# Substitutions in a nanobody against a Pseudomonas DUF4102 domain-containing protein

The starting design is a 126-residue nanobody modelled against a DUF4102 domain-containing protein from Pseudomonas.

Target sequence: MRVGCVCSLTTKTVEKIIRAGLAGMTNDGDGLYLKVGRSGGASWIFRYKIAGKSRDMGLGGSPEVSLAKAREKAAEARSRSAHQS

Starting nanobody: QVQLVESGGGLVQPGGSLRLSCAASGSTYEISVMGWYRQAPGKQRELVAHIFLETFILYADSVKGRFTISRDNAKNTVYLQMNSLKPEDTAVYYCNEYEGGFDPERLQRPEAARSWGQGTQVTVSS

Structure prediction before any mutation:
């Protein structure tokens, strides 16, 4: 099934997700996700593919890594992933 | 425990419009991913649309541009505005809810949904 996503985090939605303790992953677009663990800790994830399989790369924790910095790190990781595909 | 009640289904001619509503009861509506699946006779359930926090929206490509999902937090209700209806849109439409954030891959797995409504029939026929 093919789907289209309109996905974009803001600083306010990041805070809301973390405050609510919403364990799981929320897409920001272009492979970037905010992950909240079962313990309530939050981290940034870049999802990419190698040989057709999805892989996740940690980009650091929230709030130490801001949304803006996470997007920057994801862009860097995306550039490197493009070399390896 | 979240209970979901759909309404707004019916019989309509091709090209017509319907608006479905899904009223949610329970404490997690605002932070849940809410949306719609549909099931035509003899087919598997398929994703239609999902919404989280008013601004995270996922549509199946088959309905994009014709259907619009929205929510009213004051009424704990999610809406599906269906325009330009076609016979292939004929199905039982189910409201559902996911816990655990807005992940498009997970939202395409109906077995990952936490709650389902009873369904509302939409029939598009001349």
């Amino acid at each position: 099934m093919r789907v289209g996503c309109v996905c974009s985090l803001t600083t306010k939605t990041v805070e809301k997700i973390i405050r609510a303790g919403l364990a799981g992953m929320t897409n920001d677009g272009d492979g970037l996700y905010l992950k909240v663990g079962r313990s309530g800790g939050a981290s940034w994830i870049f999802r990419y593919k190698i040989a057709g399989k999805s892989r996740d790369m940690g980009l650091g924790g929230s709030p130490e890594v801001s949304l803006a910095k996470a997007r920057e790190k994801a862009a860097e990781a995306r550039s490197r992933s493009a070399h390896q595909s | 425990q979240v209970q979901l009640v759909e309404s707004g289904g019916g019989l309509v001619q091709p090209g017509g419009s319907l608006r479905l509503s899904c009223a949610a009861s329970g404490s997690t509506y605002e932070i849940s991913v809410m949306g719609w699946y549909r099931q035509a006779p003899g087919k598997q359930r398929e994703l239609v649309a999902h919404i989280f926090l008013e601004t995270f929206i996922l549509y199946a490509d088959s309905v994009k541009g014709r259907f619009t999902i929205s929510r009213d937090n004051a009424k704990n209700t999610v809406y599906l505005q269906m325009n330009s209806l076609k016979p292939e849109d004929t199905a039982v439409y189910y409201c559902n809810e996911y816990e655990g954030g807005f992940d498009p891959e997970r939202l395409q797995r109906p077995e990952a949904a936490r709650s389902w409504g009873q369904g509302t029939q939409v029939t598009v026929s001349s």

Numbering runs sequentially along each chain, without an antibody scheme. Binder CDR2 lies along the target's N-terminal strand, hydrogen-bonding to the backbone of G4 and V6, and also reaches the helix carrying T13, K16 and I17. CDR3 follows the target backbone from M25 to N27 and sets acidic side chains against target R47.

Every structure and binding outcome here is computed rather than measured. Each mutant is made from, and compared with, the working design, meaning the best so far.

## F56L/G101N

Binder F56 rests against target C7, S8, L9 and T26, while G101 grazes L22, M25 and T26. How is F56L/G101N predicted to fare?

It fares far worse, with no reliable docking. Leucine may underfill the ring's site, or asparagine may crowd a spot suited to glycine.

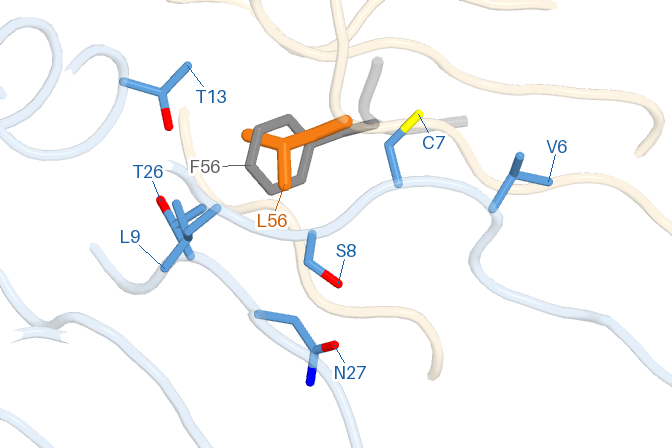
F56L near target C7, S8, L9 and T26, with the old side chain gray, the new one orange and target residues blue. Here and below, any dashes link polar atoms that lie close in one sampled model; the text follows the consensus of the predictions, so the two can differ.

## F52W/L53A

Binder F52 touches target I17, L22 and T26, and L53 meets T13 and K16. Does F52W/L53A raise, lower or preserve predicted binding?

It lowers it sharply, leaving the placement uncertain. Tryptophan could be too bulky beside the helix, and alanine too short to reach it.

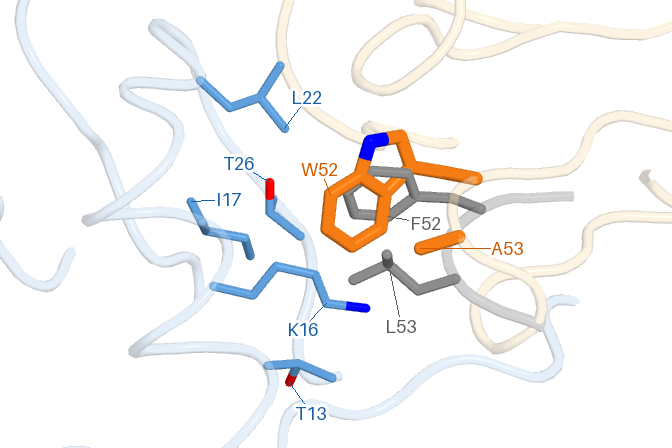
F52W/L53A with target T13, K16, I17, L22 and T26.

## G100D/P104T

Binder G100 forms a backbone hydrogen bond with target M25, and P104 sits against C5 and N27. What does G100D/P104T do to the modelled bound state?

It strongly destabilises it, and no dependable complex emerges. Losing glycine's freedom or proline's rigidity might reshape CDR3.

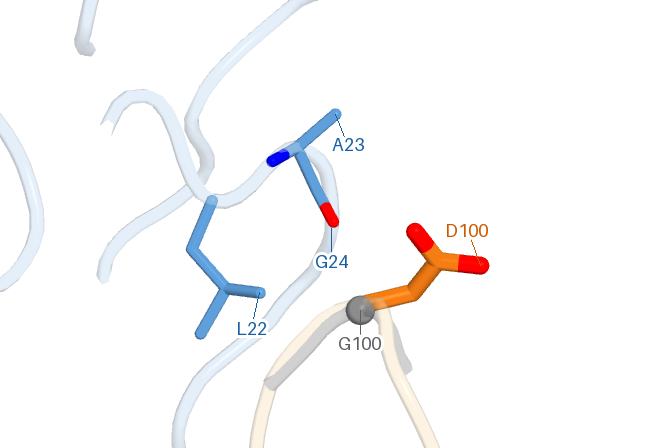
G100D beside target L22, A23 and G24.

## L58F/Y59T/G101N

Binder L58 covers target V3 and C5, Y59 pairs with the backbone of G4, and G101 lightly touches L22, M25 and T26. Is L58F/Y59T/G101N expected to favour binding?

It disfavours it heavily, with no settled orientation. G101N now appears in two much poorer mutants and is a suspect, though phenylalanine could also crowd the strand.

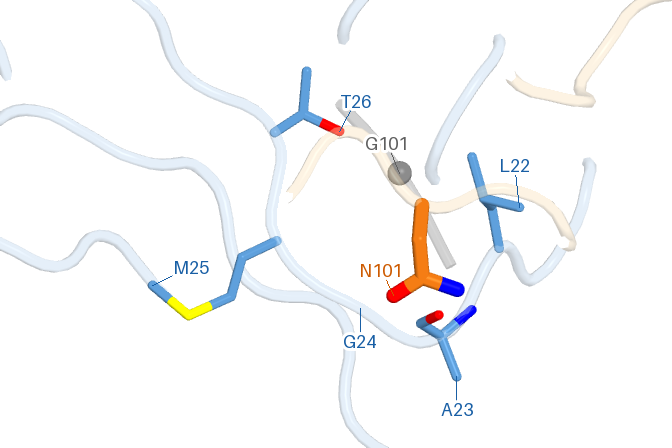
G101N near target L22 through T26, with the mutant laid onto the earlier design's pose.

## T55D/F56V

Binder T55 brushes target V6, and F56 contacts C7, S8, L9 and T26. How does T55D/F56V affect predicted affinity?

It decreases greatly, and the fit becomes unreliable. Valine probably covers less than the ring does, while aspartate may bring a charge with no partner.

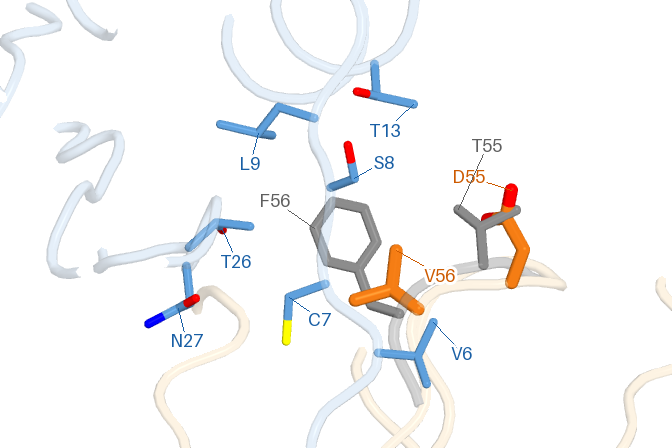
T55D/F56V near target V6 through L9 and T26, laid onto the earlier design's pose.

## L53P/F102W

Binder L53 leans on target T13 and K16. F102 touches C5 and C7 while its backbone hydrogen-bonds to M25, T26 and N27. How does L53P/F102W compare in the prediction?

It does far worse and lacks a credible docking. Proline may distort CDR2, or the larger ring may push CDR3 away from its backbone partners.

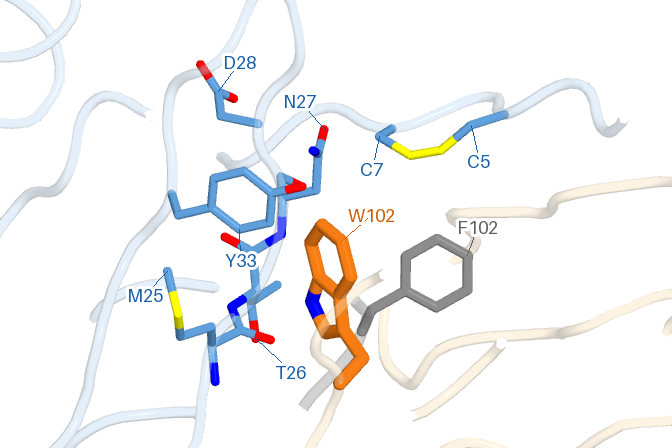
F102W near target C5, C7 and M25 through N27, laid onto the earlier design's pose.

## T55L/D103A

Binder T55 just reaches target V6, while D103 contacts Y33 and forms a salt bridge with R47. Does T55L/D103A preserve computed binding?

It lowers it substantially, and the binder has no clear seat. Alanine cannot pair with arginine, a plausible cause, although leucine may contribute.

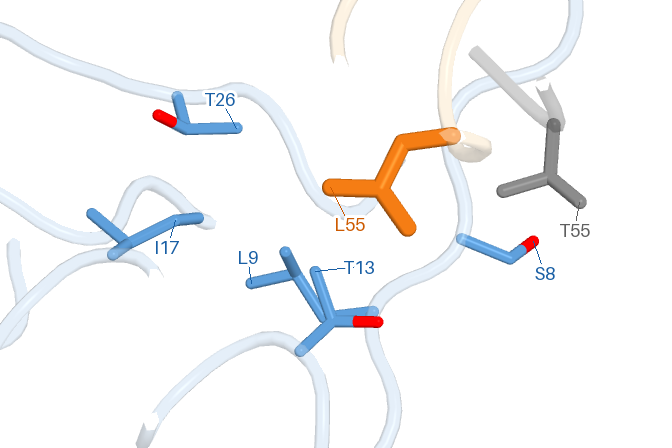
T55L near target S8, L9, T13, I17 and T26.

## T55V/R106E

Binder T55 grazes target V6, and R106 has no lasting target contact. What is the predicted impact of T55V/R106E on the bound state?

It is greatly destabilised, with no trustworthy arrangement. The contacts do not explain this; the lost hydroxyl or reversed charge might disturb the binder's own loops.

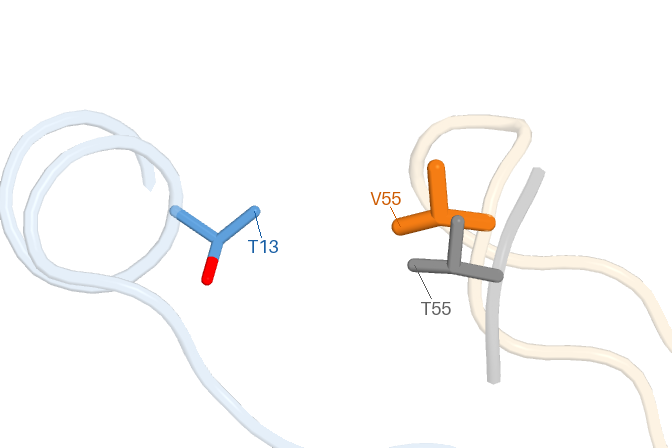
T55V beside target T13.

## I57T/E105D

Binder I57 pairs with the backbone of target V6, and E105 forms a salt bridge with R47. Does the model suggest that I57T/E105D favours binding?

It favours it, and this mutant becomes the working design. T57 keeps the backbone bond, while the shorter D105 only brushes Y33 and R47. These contacts do not account for the gain, though threonine is a natural choice for an exposed strand, being both β-branched and polar.

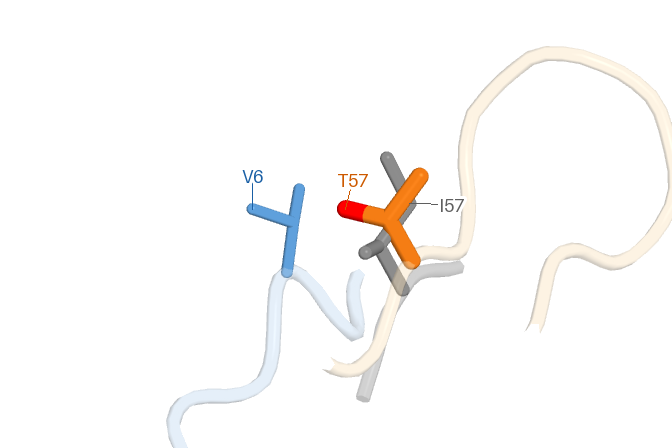
I57T beside target V6.

## G100E/F102G/D105S

Binder G100 bonds to the backbone of target M25, F102 touches C5 and C7 and bonds along M25 through N27, and D105 skims Y33 and R47. What happens to predicted affinity with G100E/F102G/D105S?

It falls steeply, and the docking is uncertain. Removing the ring probably empties a hydrophobic site, but the other substitutions could also unsettle CDR3.

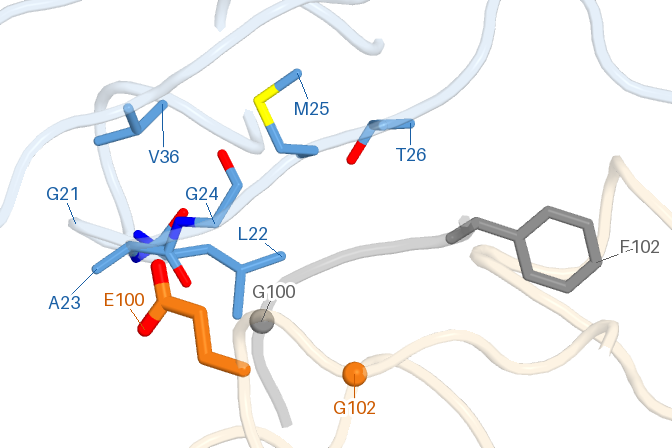
G100E/F102G near target L22 through T26, laid onto the earlier design's pose.

## F56Y/F102M

Binder F56 lies against target C7, S8, L9 and T26. F102 meets C5 and C7 and follows the backbone from M25 to N27. How is F56Y/F102M expected to fare?

It fares far worse, without a convincing complex. Both substitutions look conservative, but tyrosine's hydroxyl may not fit, or flexible methionine may be a poor substitute for a flat ring.

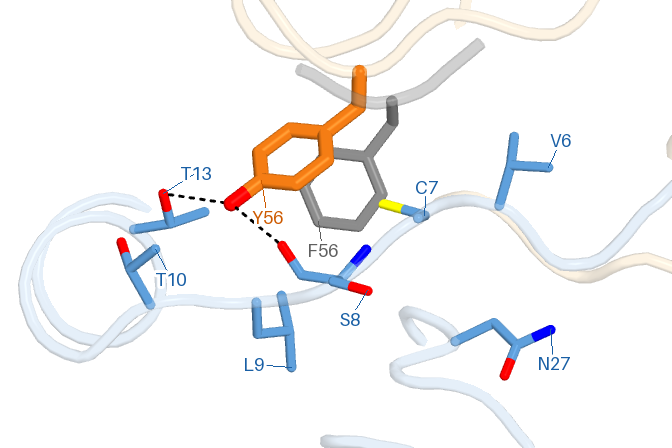
F56Y near target V6 through T10, T13 and N27.

## V33I/Y59T

Binder V33 makes no steady target contact, and Y59 pairs with the backbone of target G4. Does V33I/Y59T raise or lower predicted binding?

It raises it, and both substitutions join the working design. I33 stays off the target and T59 keeps the backbone bond. Elsewhere, binder E30 gains a salt bridge with target K16, a backbone bond from G101 to A23 replaces that from G100 to M25, and D103 shifts from Y33 to M25.

The benefit may come indirectly, through resettled loops. Y59T is evidently tolerated here, which points toward L58F or G101N in the earlier loss.

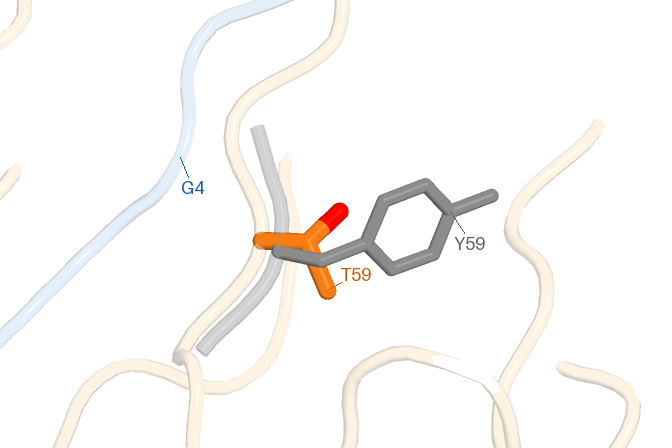
Y59T beside target G4.

## T57V/D105Y

Binder T57 bonds to the backbone of target V6, and D105 lightly touches R47. How does T57V/D105Y affect the computed bound state?

It destabilises it. V57 keeps the backbone bond, but Y105 has no stable contact. The binder also loses the E30 salt bridge to target K16, the G101 bond to A23 and the D103 contact with M25. Losing either the hydroxyl at 57 or the negative charge near R47 could be responsible.

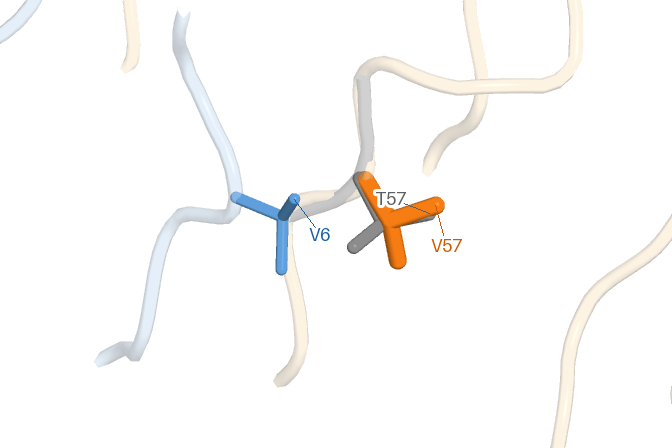
T57V beside target V6.

## T28I/D105E

Binder T28 has no consistent target contact, and D105 grazes target R47. Is T28I/D105E predicted to favour or disfavour binding?

Neither, it seems, so the working design stays. I28 remains clear of the target, while the longer E105 forms a salt bridge with R47. That pairing may add little, perhaps because an exposed salt bridge competes with water.

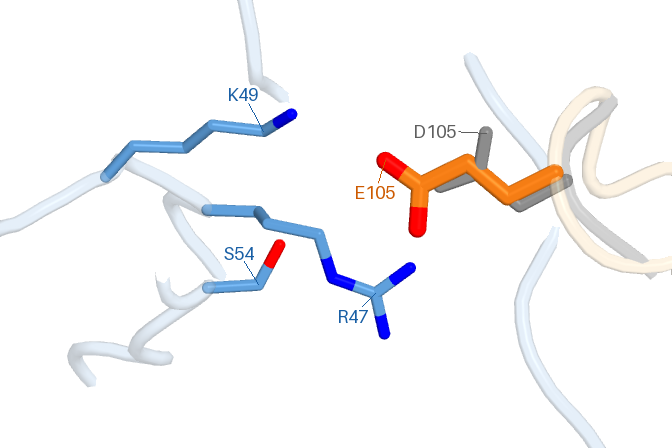
D105E with target R47, K49 and S54.

## T28I/I31F/A112G

Binder I31 touches target A20 and L22, while T28 and A112 make no steady target contact. What does T28I/I31F/A112G do to modelled affinity?

It increases, and all three substitutions are carried forward. F31 keeps A20 and L22 and also reaches K16, whereas I28 and G112 stay off the target. Binder L53 lets go of T13 and K16, F56 picks up T13, and D103 regains Y33. Broader coverage of the helix by the new ring is a likely reason, though no mutant isolates it.

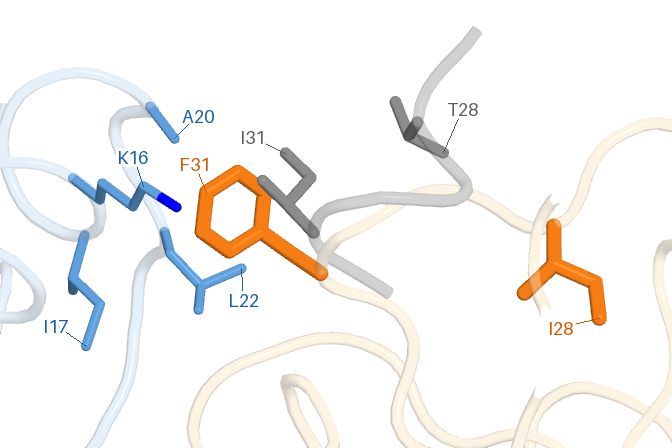
T28I/I31F with target K16, I17, A20 and L22.

## T55V/F56S

Binder T55 brushes target V6, and F56 spans C7, S8, L9, T13 and T26. How does T55V/F56S fare in the model?

It fares far worse, with no secure placement. Small, polar serine probably leaves the ring's site uncovered, although T55V also appears in another much poorer mutant.

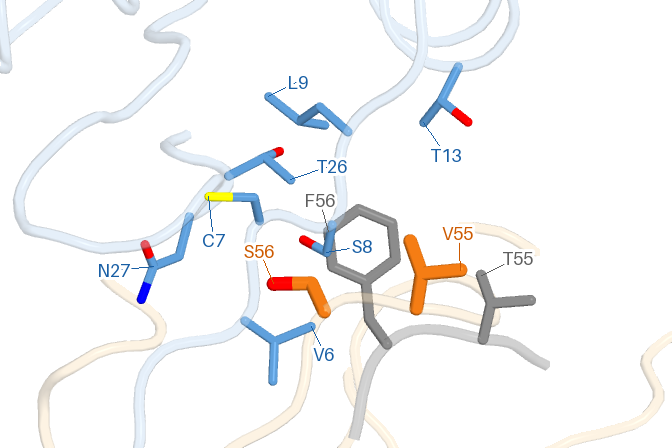
T55V/F56S near target V6 through L9, T13 and T26.

## What this target wants from a binder

The best design overall carries T28I/I31F/V33I/I57T/Y59T/E105D/A112G. It is predicted to bind far better than the start, with a confidently modelled interface.

Final nanobody: QVQLVESGGGLVQPGGSLRLSCAASGSIYEFSIMGWYRQAPGKQRELVAHIFLETFTLTADSVKGRFTISRDNAKNTVYLQMNSLKPEDTAVYYCNEYEGGFDPDRLQRPEGARSWGQGTQVTVSS

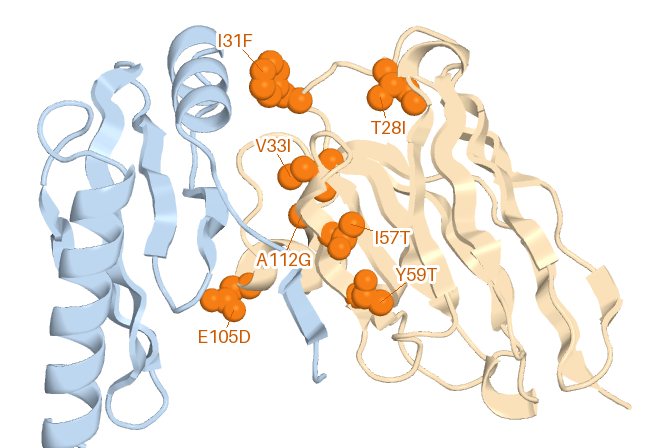
The final complex, with the target pale blue, the binder pale orange and side chains that differ from the start as orange spheres.

The predictions favour backbone pairing flanked by hydrophobic side chains. Binder T57, T59 and D61 follow target V6, G4 and R2, with L58 covering V3 and C5. Because the bonds at 57 and 59 use the backbone, small, strand-friendly threonine serves at both.

Phenylalanine is favoured at binder 56, against target C7 through L9, T13 and T26, and at 102, against C5 and C7. F31 and F52 cover the helix and neighbouring L22. In CDR3, the models support keeping G100, G101 and P104, likely to shape the loop along target A23 through N27.

Acidic side chains suit the target's basic residues. In the final model, binder E30 pairs with K16, and both D103 and D105 pair with R47. Glutamate at 105 shows no clear advantage.

The predictions argue against replacing F52, F56 or F102, adding side chains at 100 or 101, removing the acid at 103, or altering T55 despite its faint contact. These cautions all come from combined substitutions, so the cost of each alone remains uncertain.